Biochemist: Which surface does this minibinder cover? The target is an SseB protein N-terminal domain-containing protein from Janthinobacterium.

The target sequence is: MTATPVLTPLKSAFQQSRAENNIELILPELLAAQLHVVIGGQSEQIDLFLVPSPNPERRCVTVAEDPAFLAGIAFPNIPVTGAQLLASIPAEIEVVILHGDGANYLTREQLAWFRRMLAPAA

The starting binder is: SDERERRRARLEELMREAEEAMLAKYERLRRRGGDDEDIAGLVYRFISVAAVAREAGDPEPLEALIEWLRA

Here is the predicted structure of the unmutated complex.
């Protein structure tokens, strides 16, 4: 593993969000980010590999902006945009983003809020 | 057959135990004031061991992971 963790716009948005207590800062950078999603199968269908969430009884999918942060994991990964991720994962599934030197976590409630912000206005 | 079915059942049982141990580890990290670096390491190790165990059909990596999580 040779990747050095860097402060990406997405990682920076998480830091600002915590400093300002404002999750809205995350959404533009999340939508634009390319995320490599850990999948659990060698089957012809792509199955998400899920791990326990810090919130009991919930599950997470694991992603990273740089596939190098997943290099020691034998499970495959596929690239999607953050927008594609939000549209495609089940509503109850949470997200862990690995940055190499830490992680950020999006709860079910935060993801639901992001999806509502993206819905067309009537 | 039956041997393959028993092996699969054992791996599933160990995965459930590992998940329970992981949840307990999350709680210990939270009480200690653990940060996102600690969570990242935990997630990375869990997934990497699960991948090895599934690929090899081998319970030993999961047994070792459970011990590590419970320490």

Structural biologist: A largely nonpolar patch of strands and adjoining loops. The binder's first helix lies along target P52 to P54 and reaches R59. Its second crosses target V51, T62 and L98, between the loops bearing A103 and F75. All structures and effects on binding here are a model's presumably reasonable guesses, not measurements.

Biochemist: Do the binder mutations L23W and A40M together improve binding?

Structural biologist: No, the prediction is a regression. Originally, L23 rests on target P52, and A40 on target G102 and A103. The variant has no reliable placement, so its contacts are unknown. Methionine may crowd that loop, but both side chains grow and I can't separate their effects.

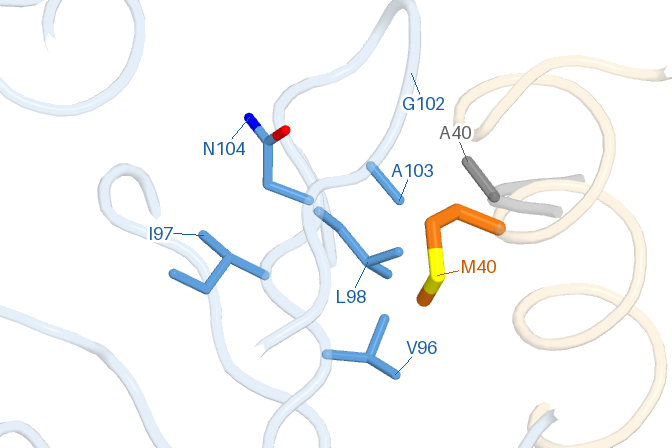
A40M laid onto the earlier pose near target L98, G102 and A103, with the old side chain gray, the new one orange and target residues blue. In every panel, a dashed line is a polar contact in that particular model; the discussion ignores those that don't recur across predictions.

Biochemist: How does binding shift, if at all, with R30K and F46I?

Structural biologist: Sharply downward, in the prediction. Binder R30 hydrogen-bonds to the backbone of target P54, while F46 covers target V51 and P52. The model can't settle on a complex for the variant. Lysine has less reach and isoleucine lacks a broad ring, so either could loosen the fit.

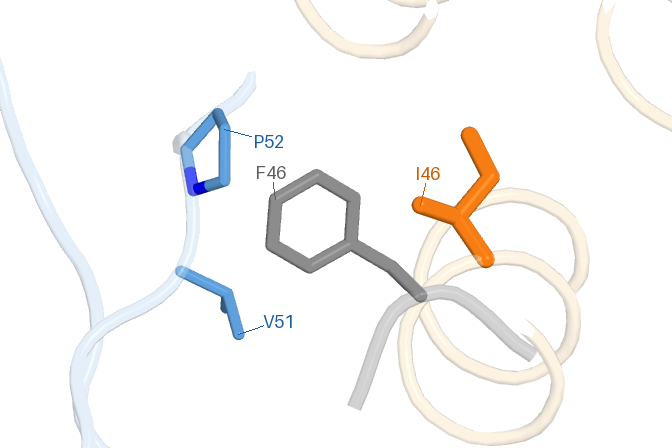
F46I beside target V51 and P52.

Biochemist: Would A40F with F46I be a gain or a loss?

Structural biologist: A large predicted loss, again without a dependable pose. It puts a bulky ring where alanine meets target G102 and A103, and removes the ring over target V51 and P52. Both designs containing F46I fare badly, which suggests phenylalanine matters there, though neither isolates it.

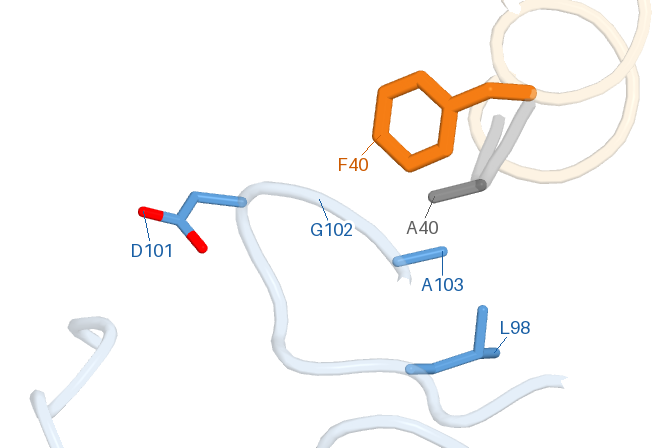
A40F near target L98, D101, G102 and A103.

Biochemist: Suppose R54Q and E63L were introduced. What would happen?

Structural biologist: Binding would likely improve, and this becomes the incumbent, our best design so far. Binder R54 touches target F75 and hydrogen-bonds to the backbone of target G40. Glutamine keeps only the F75 contact. Position 63, in the third helix, has no lasting contact before or after, so the contacts don't explain the gain.

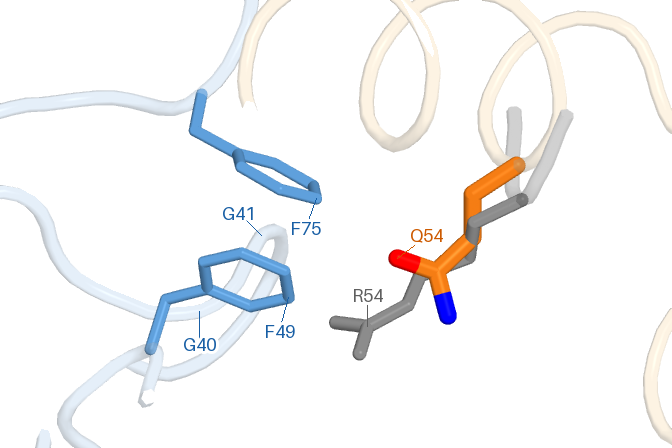
R54Q near target G40, F49 and F75.

Biochemist: Does adding L23W and D35S improve on that incumbent?

Structural biologist: No, a severe regression is predicted. Binder L23 sits on target P52, whereas D35 lies in a loop with no steady hold on the target. The variant's placement is uncertain. Tryptophan needs more room, and losing aspartate could alter the start of the second helix, but both explanations are guesses.

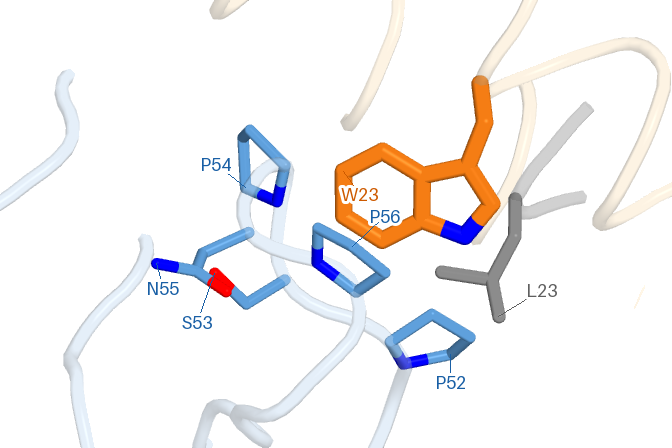
L23W beside target P52 through P56.

Biochemist: Which way does binding move with L11I and L23W?

Structural biologist: Steeply downward, by the model's estimate. Binder L11 has no regular target contact, though isoleucine's branching near the backbone could unsettle the first helix. With no trustworthy pose, I can't tell whether tryptophan preserves leucine's contact with target P52.

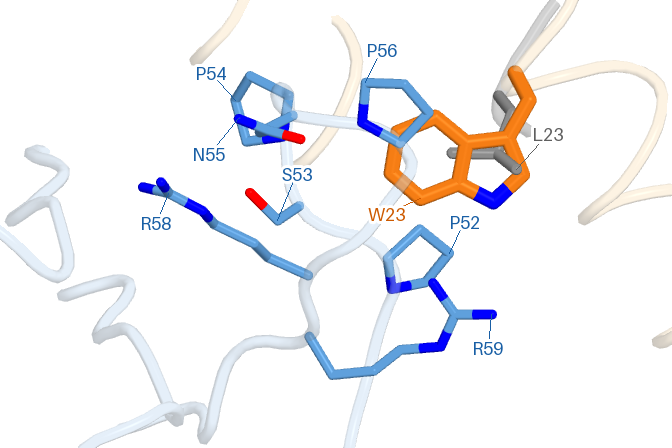
L23W near target P52, P56, R58 and R59.

Biochemist: Is Y26N with E55R a gain or a loss?

Structural biologist: A heavy computed loss. Binder Y26 lies along target P52, S53 and P54 and hydrogen-bonds to the P52 backbone, while E55 only grazes target A74. No convincing complex emerges. Asparagine is probably too short to replace tyrosine, although the charge reversal may contribute.

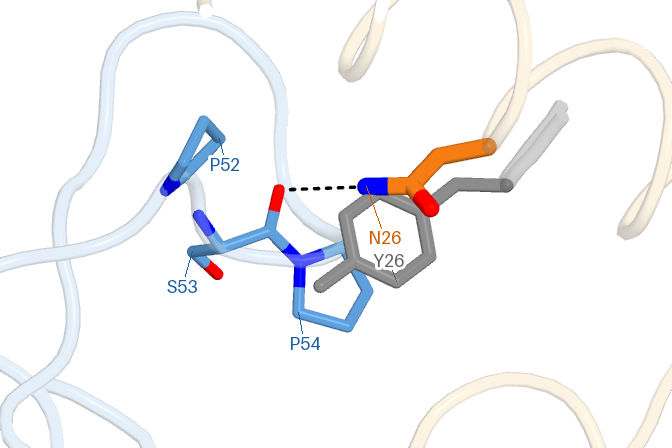
Y26N beside target P52, S53 and P54.

Biochemist: Suppose we take Y26F and A51E. What happens?

Structural biologist: Binding would probably weaken greatly. Phenylalanine keeps the ring but lacks the hydroxyl that can bond to target P52. Glutamate brings a charge where binder A51 meets the nonpolar target A74 and F75. Either could be costly, and the pose is too uncertain to decide.

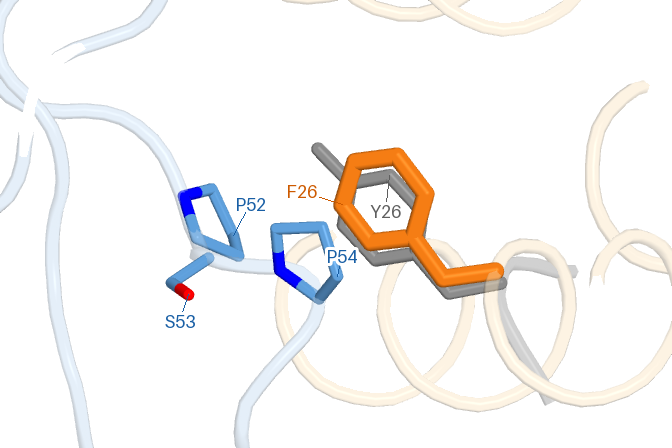
Y26F beside target P52, S53 and P54.

Biochemist: Do Y26H and Q54K make an improvement?

Structural biologist: No, the model predicts a major regression and can't place the binder with assurance. Histidine can hydrogen-bond, but may not span tyrosine's distance to the target P52 backbone. Lysine also restores a positive charge where binder Q54 touches target F75, though the starting design accommodates arginine there.

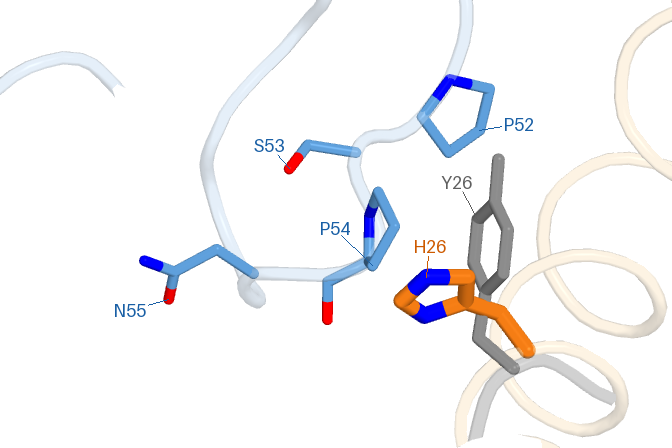
Y26H laid onto the earlier pose beside target P52 through N55.

Biochemist: How does binding respond to V43W and A51Y?

Structural biologist: It is expected to fall a long way. In the starting complex, binder V43 nestles against target T62 and L98, and A51 against target A74 and F75. The variant finds no clear pose. I suspect large rings at these close contacts hold the second helix off the surface.

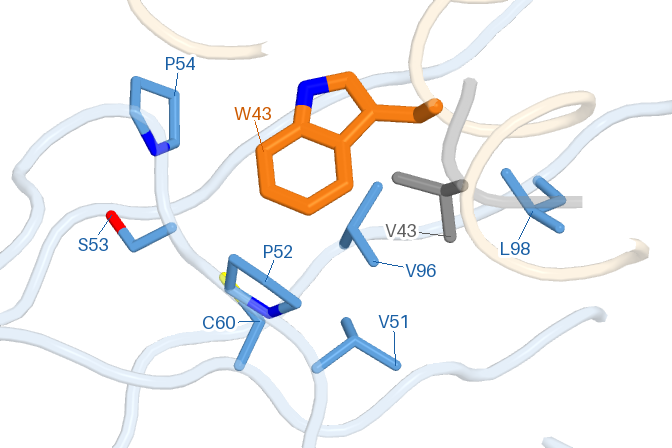
V43W among target V51, P52, V96 and L98.

Biochemist: Would D36G with V52E be a gain or a loss?

Structural biologist: A predicted gain, so both join the incumbent. Binder D36 touches target A103 and forms a backbone-to-backbone hydrogen bond with it, while glycine only brushes target G102 and A103. Position 52 has no persistent contact either way. Removing an acid near target D101 might help, but the contacts offer no explanation.

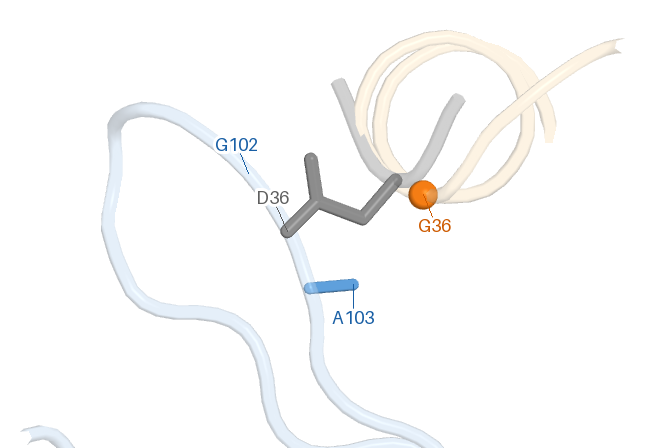
D36G beside target G102 and A103.

Biochemist: Suppose L23W and S48N go in next. What follows?

Structural biologist: Binding would likely improve, making this the incumbent. Where leucine meets just target P52, tryptophan also lies against P56, E57, R58 and R59, with hydrogen bonding to the backbone of target S53 and R58. Its broad ring and polar NH seem suited to that loop. Binder N48, like serine, only skims target G72 and I73.

The new contacts point to tryptophan without isolating it. Its earlier designs have different partner mutations and lack D36G and V52E, so its value may depend on context.

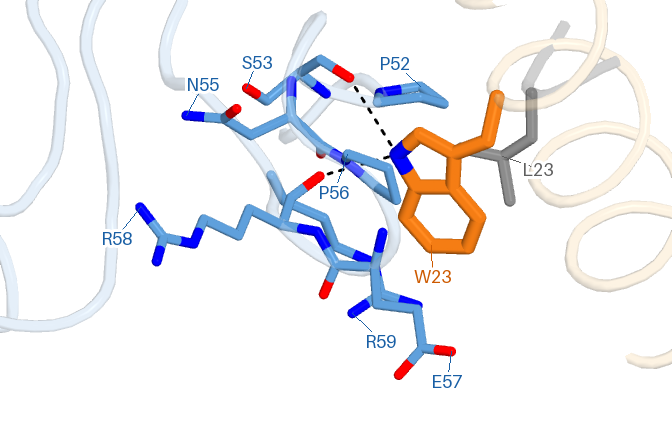
L23W against target P52, S53 and N55 through R59.

Biochemist: Are Y26K and E37N an improvement?

Structural biologist: No, a steep regression is expected, with no credible pose. Lysine trades the flat ring lying along target P52 to P54 for a flexible, charged chain. Binder E37 has only glancing contact with target D101 to A103, so I suspect the tyrosine's loss matters more.

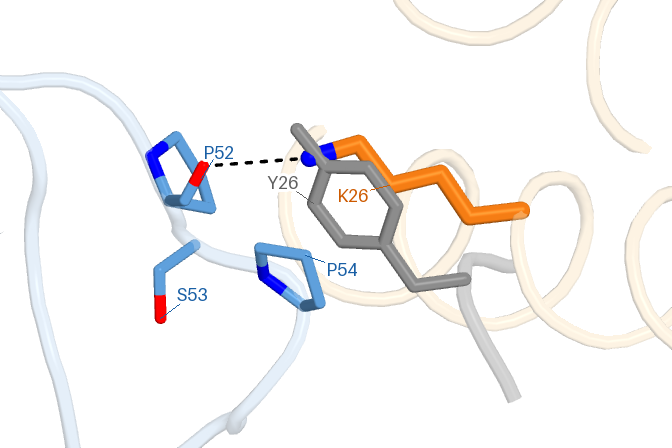
Y26K beside target P52, S53 and P54.

Biochemist: What shift, if any, comes with Y26V and A40E?

Structural biologist: A large downward one in the model, which leaves the complex unresolved. Valine can't offer tyrosine's side-chain hydrogen bond to target P52. Binder A40 sits against target G102, where glutamate would add bulk and a negative charge near target D101. Both are plausible liabilities.

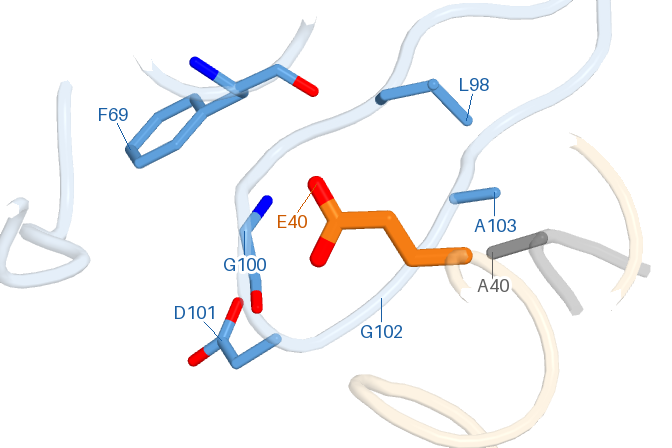
A40E near target L98 and G100 through A103.

Biochemist: Is G34L with A50V a gain or a loss?

Structural biologist: A computed gain, and the incumbent takes both. Binder A50 now touches target F49, and valine reaches both F49 and F75, plausibly filling space between the rings. In the binder's loop, G34 has no steady contact and leucine just grazes target P54. Elsewhere, binder I39 picks up target V96 as V43 lets it go, and Q54 leaves target F75. The credit therefore belongs to the pair.

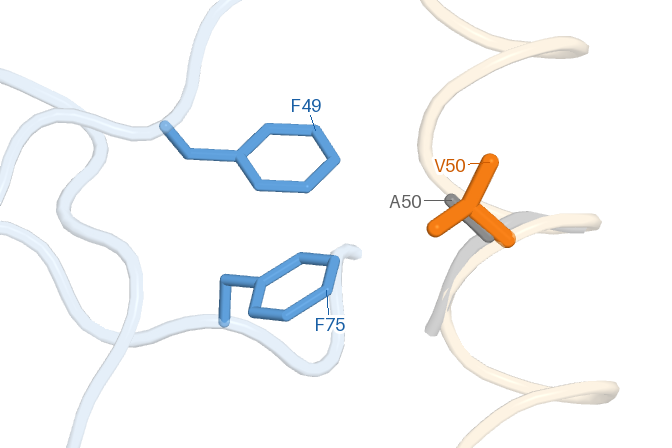
A50V beside target F49 and F75.

Biochemist: Suppose Y26I and G36F were introduced. What then?

Structural biologist: Binding would probably be much weaker. Isoleucine keeps tyrosine's contact with target P54 but loses S53 and P52, including the hydrogen bond. Binder G36, which in the incumbent bonds backbone to backbone with target A103, becomes a phenylalanine that merely rests on it. Binder I39 also loses target V96 and A103. Both helices appear to give up some grip.

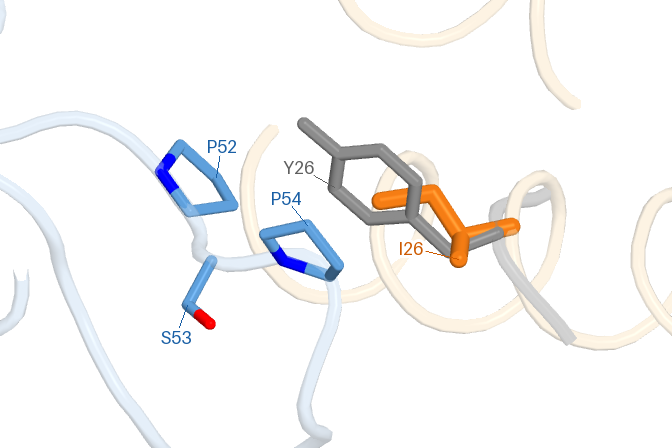
Y26I beside target P52, S53 and P54.

Biochemist: Which design is best overall?

Structural biologist: The one carrying L23W, G34L, D36G, S48N, A50V, V52E, R54Q and E63L. It is predicted to bind far better than the start, with a confidently modelled interface.

Its sequence is: SDERERRRARLEELMREAEEAMWAKYERLRRRGLDGEDIAGLVYRFINVVAEAQEAGDPEPLLALIEWLRA

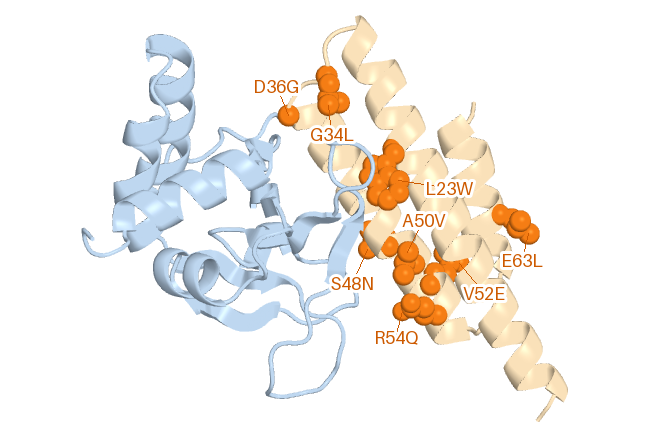
The whole final complex, with the target pale blue, the binder pale orange and side chains that differ from the start as orange spheres.

Biochemist: What does this target want from a binder?

Structural biologist: The predictions favor enclosing target P52 with binder M22, W23, Y26 and F46. Tyrosine at 26 supplies both a ring and a hydrogen bond, and every design replacing it fares much worse. Tryptophan at 23 extends along the adjoining loop, though it appears favorable only in the later background. On the flanks, the acid E19 pairs with target R59, and the long R30 reaches the target P54 backbone.

Along the second helix, they favor moderately sized nonpolar residues: I39 on target P54, V96 and A103, V43 on target V51 and T62, I47 across the patch from target F49 to F75, and V50 on those same rings. Binder Y44 covers target I73. Small residues suit the closest approaches, with G36 and A40 by target G102 and A103, and A51 by target F75.

They disfavor losing the rings at binder 26 or 46, adding bulk at 36, 40, 43 or 51, and placing acids at 40 or 51. Since the mutations all come in pairs, each of those preferences remains an inference.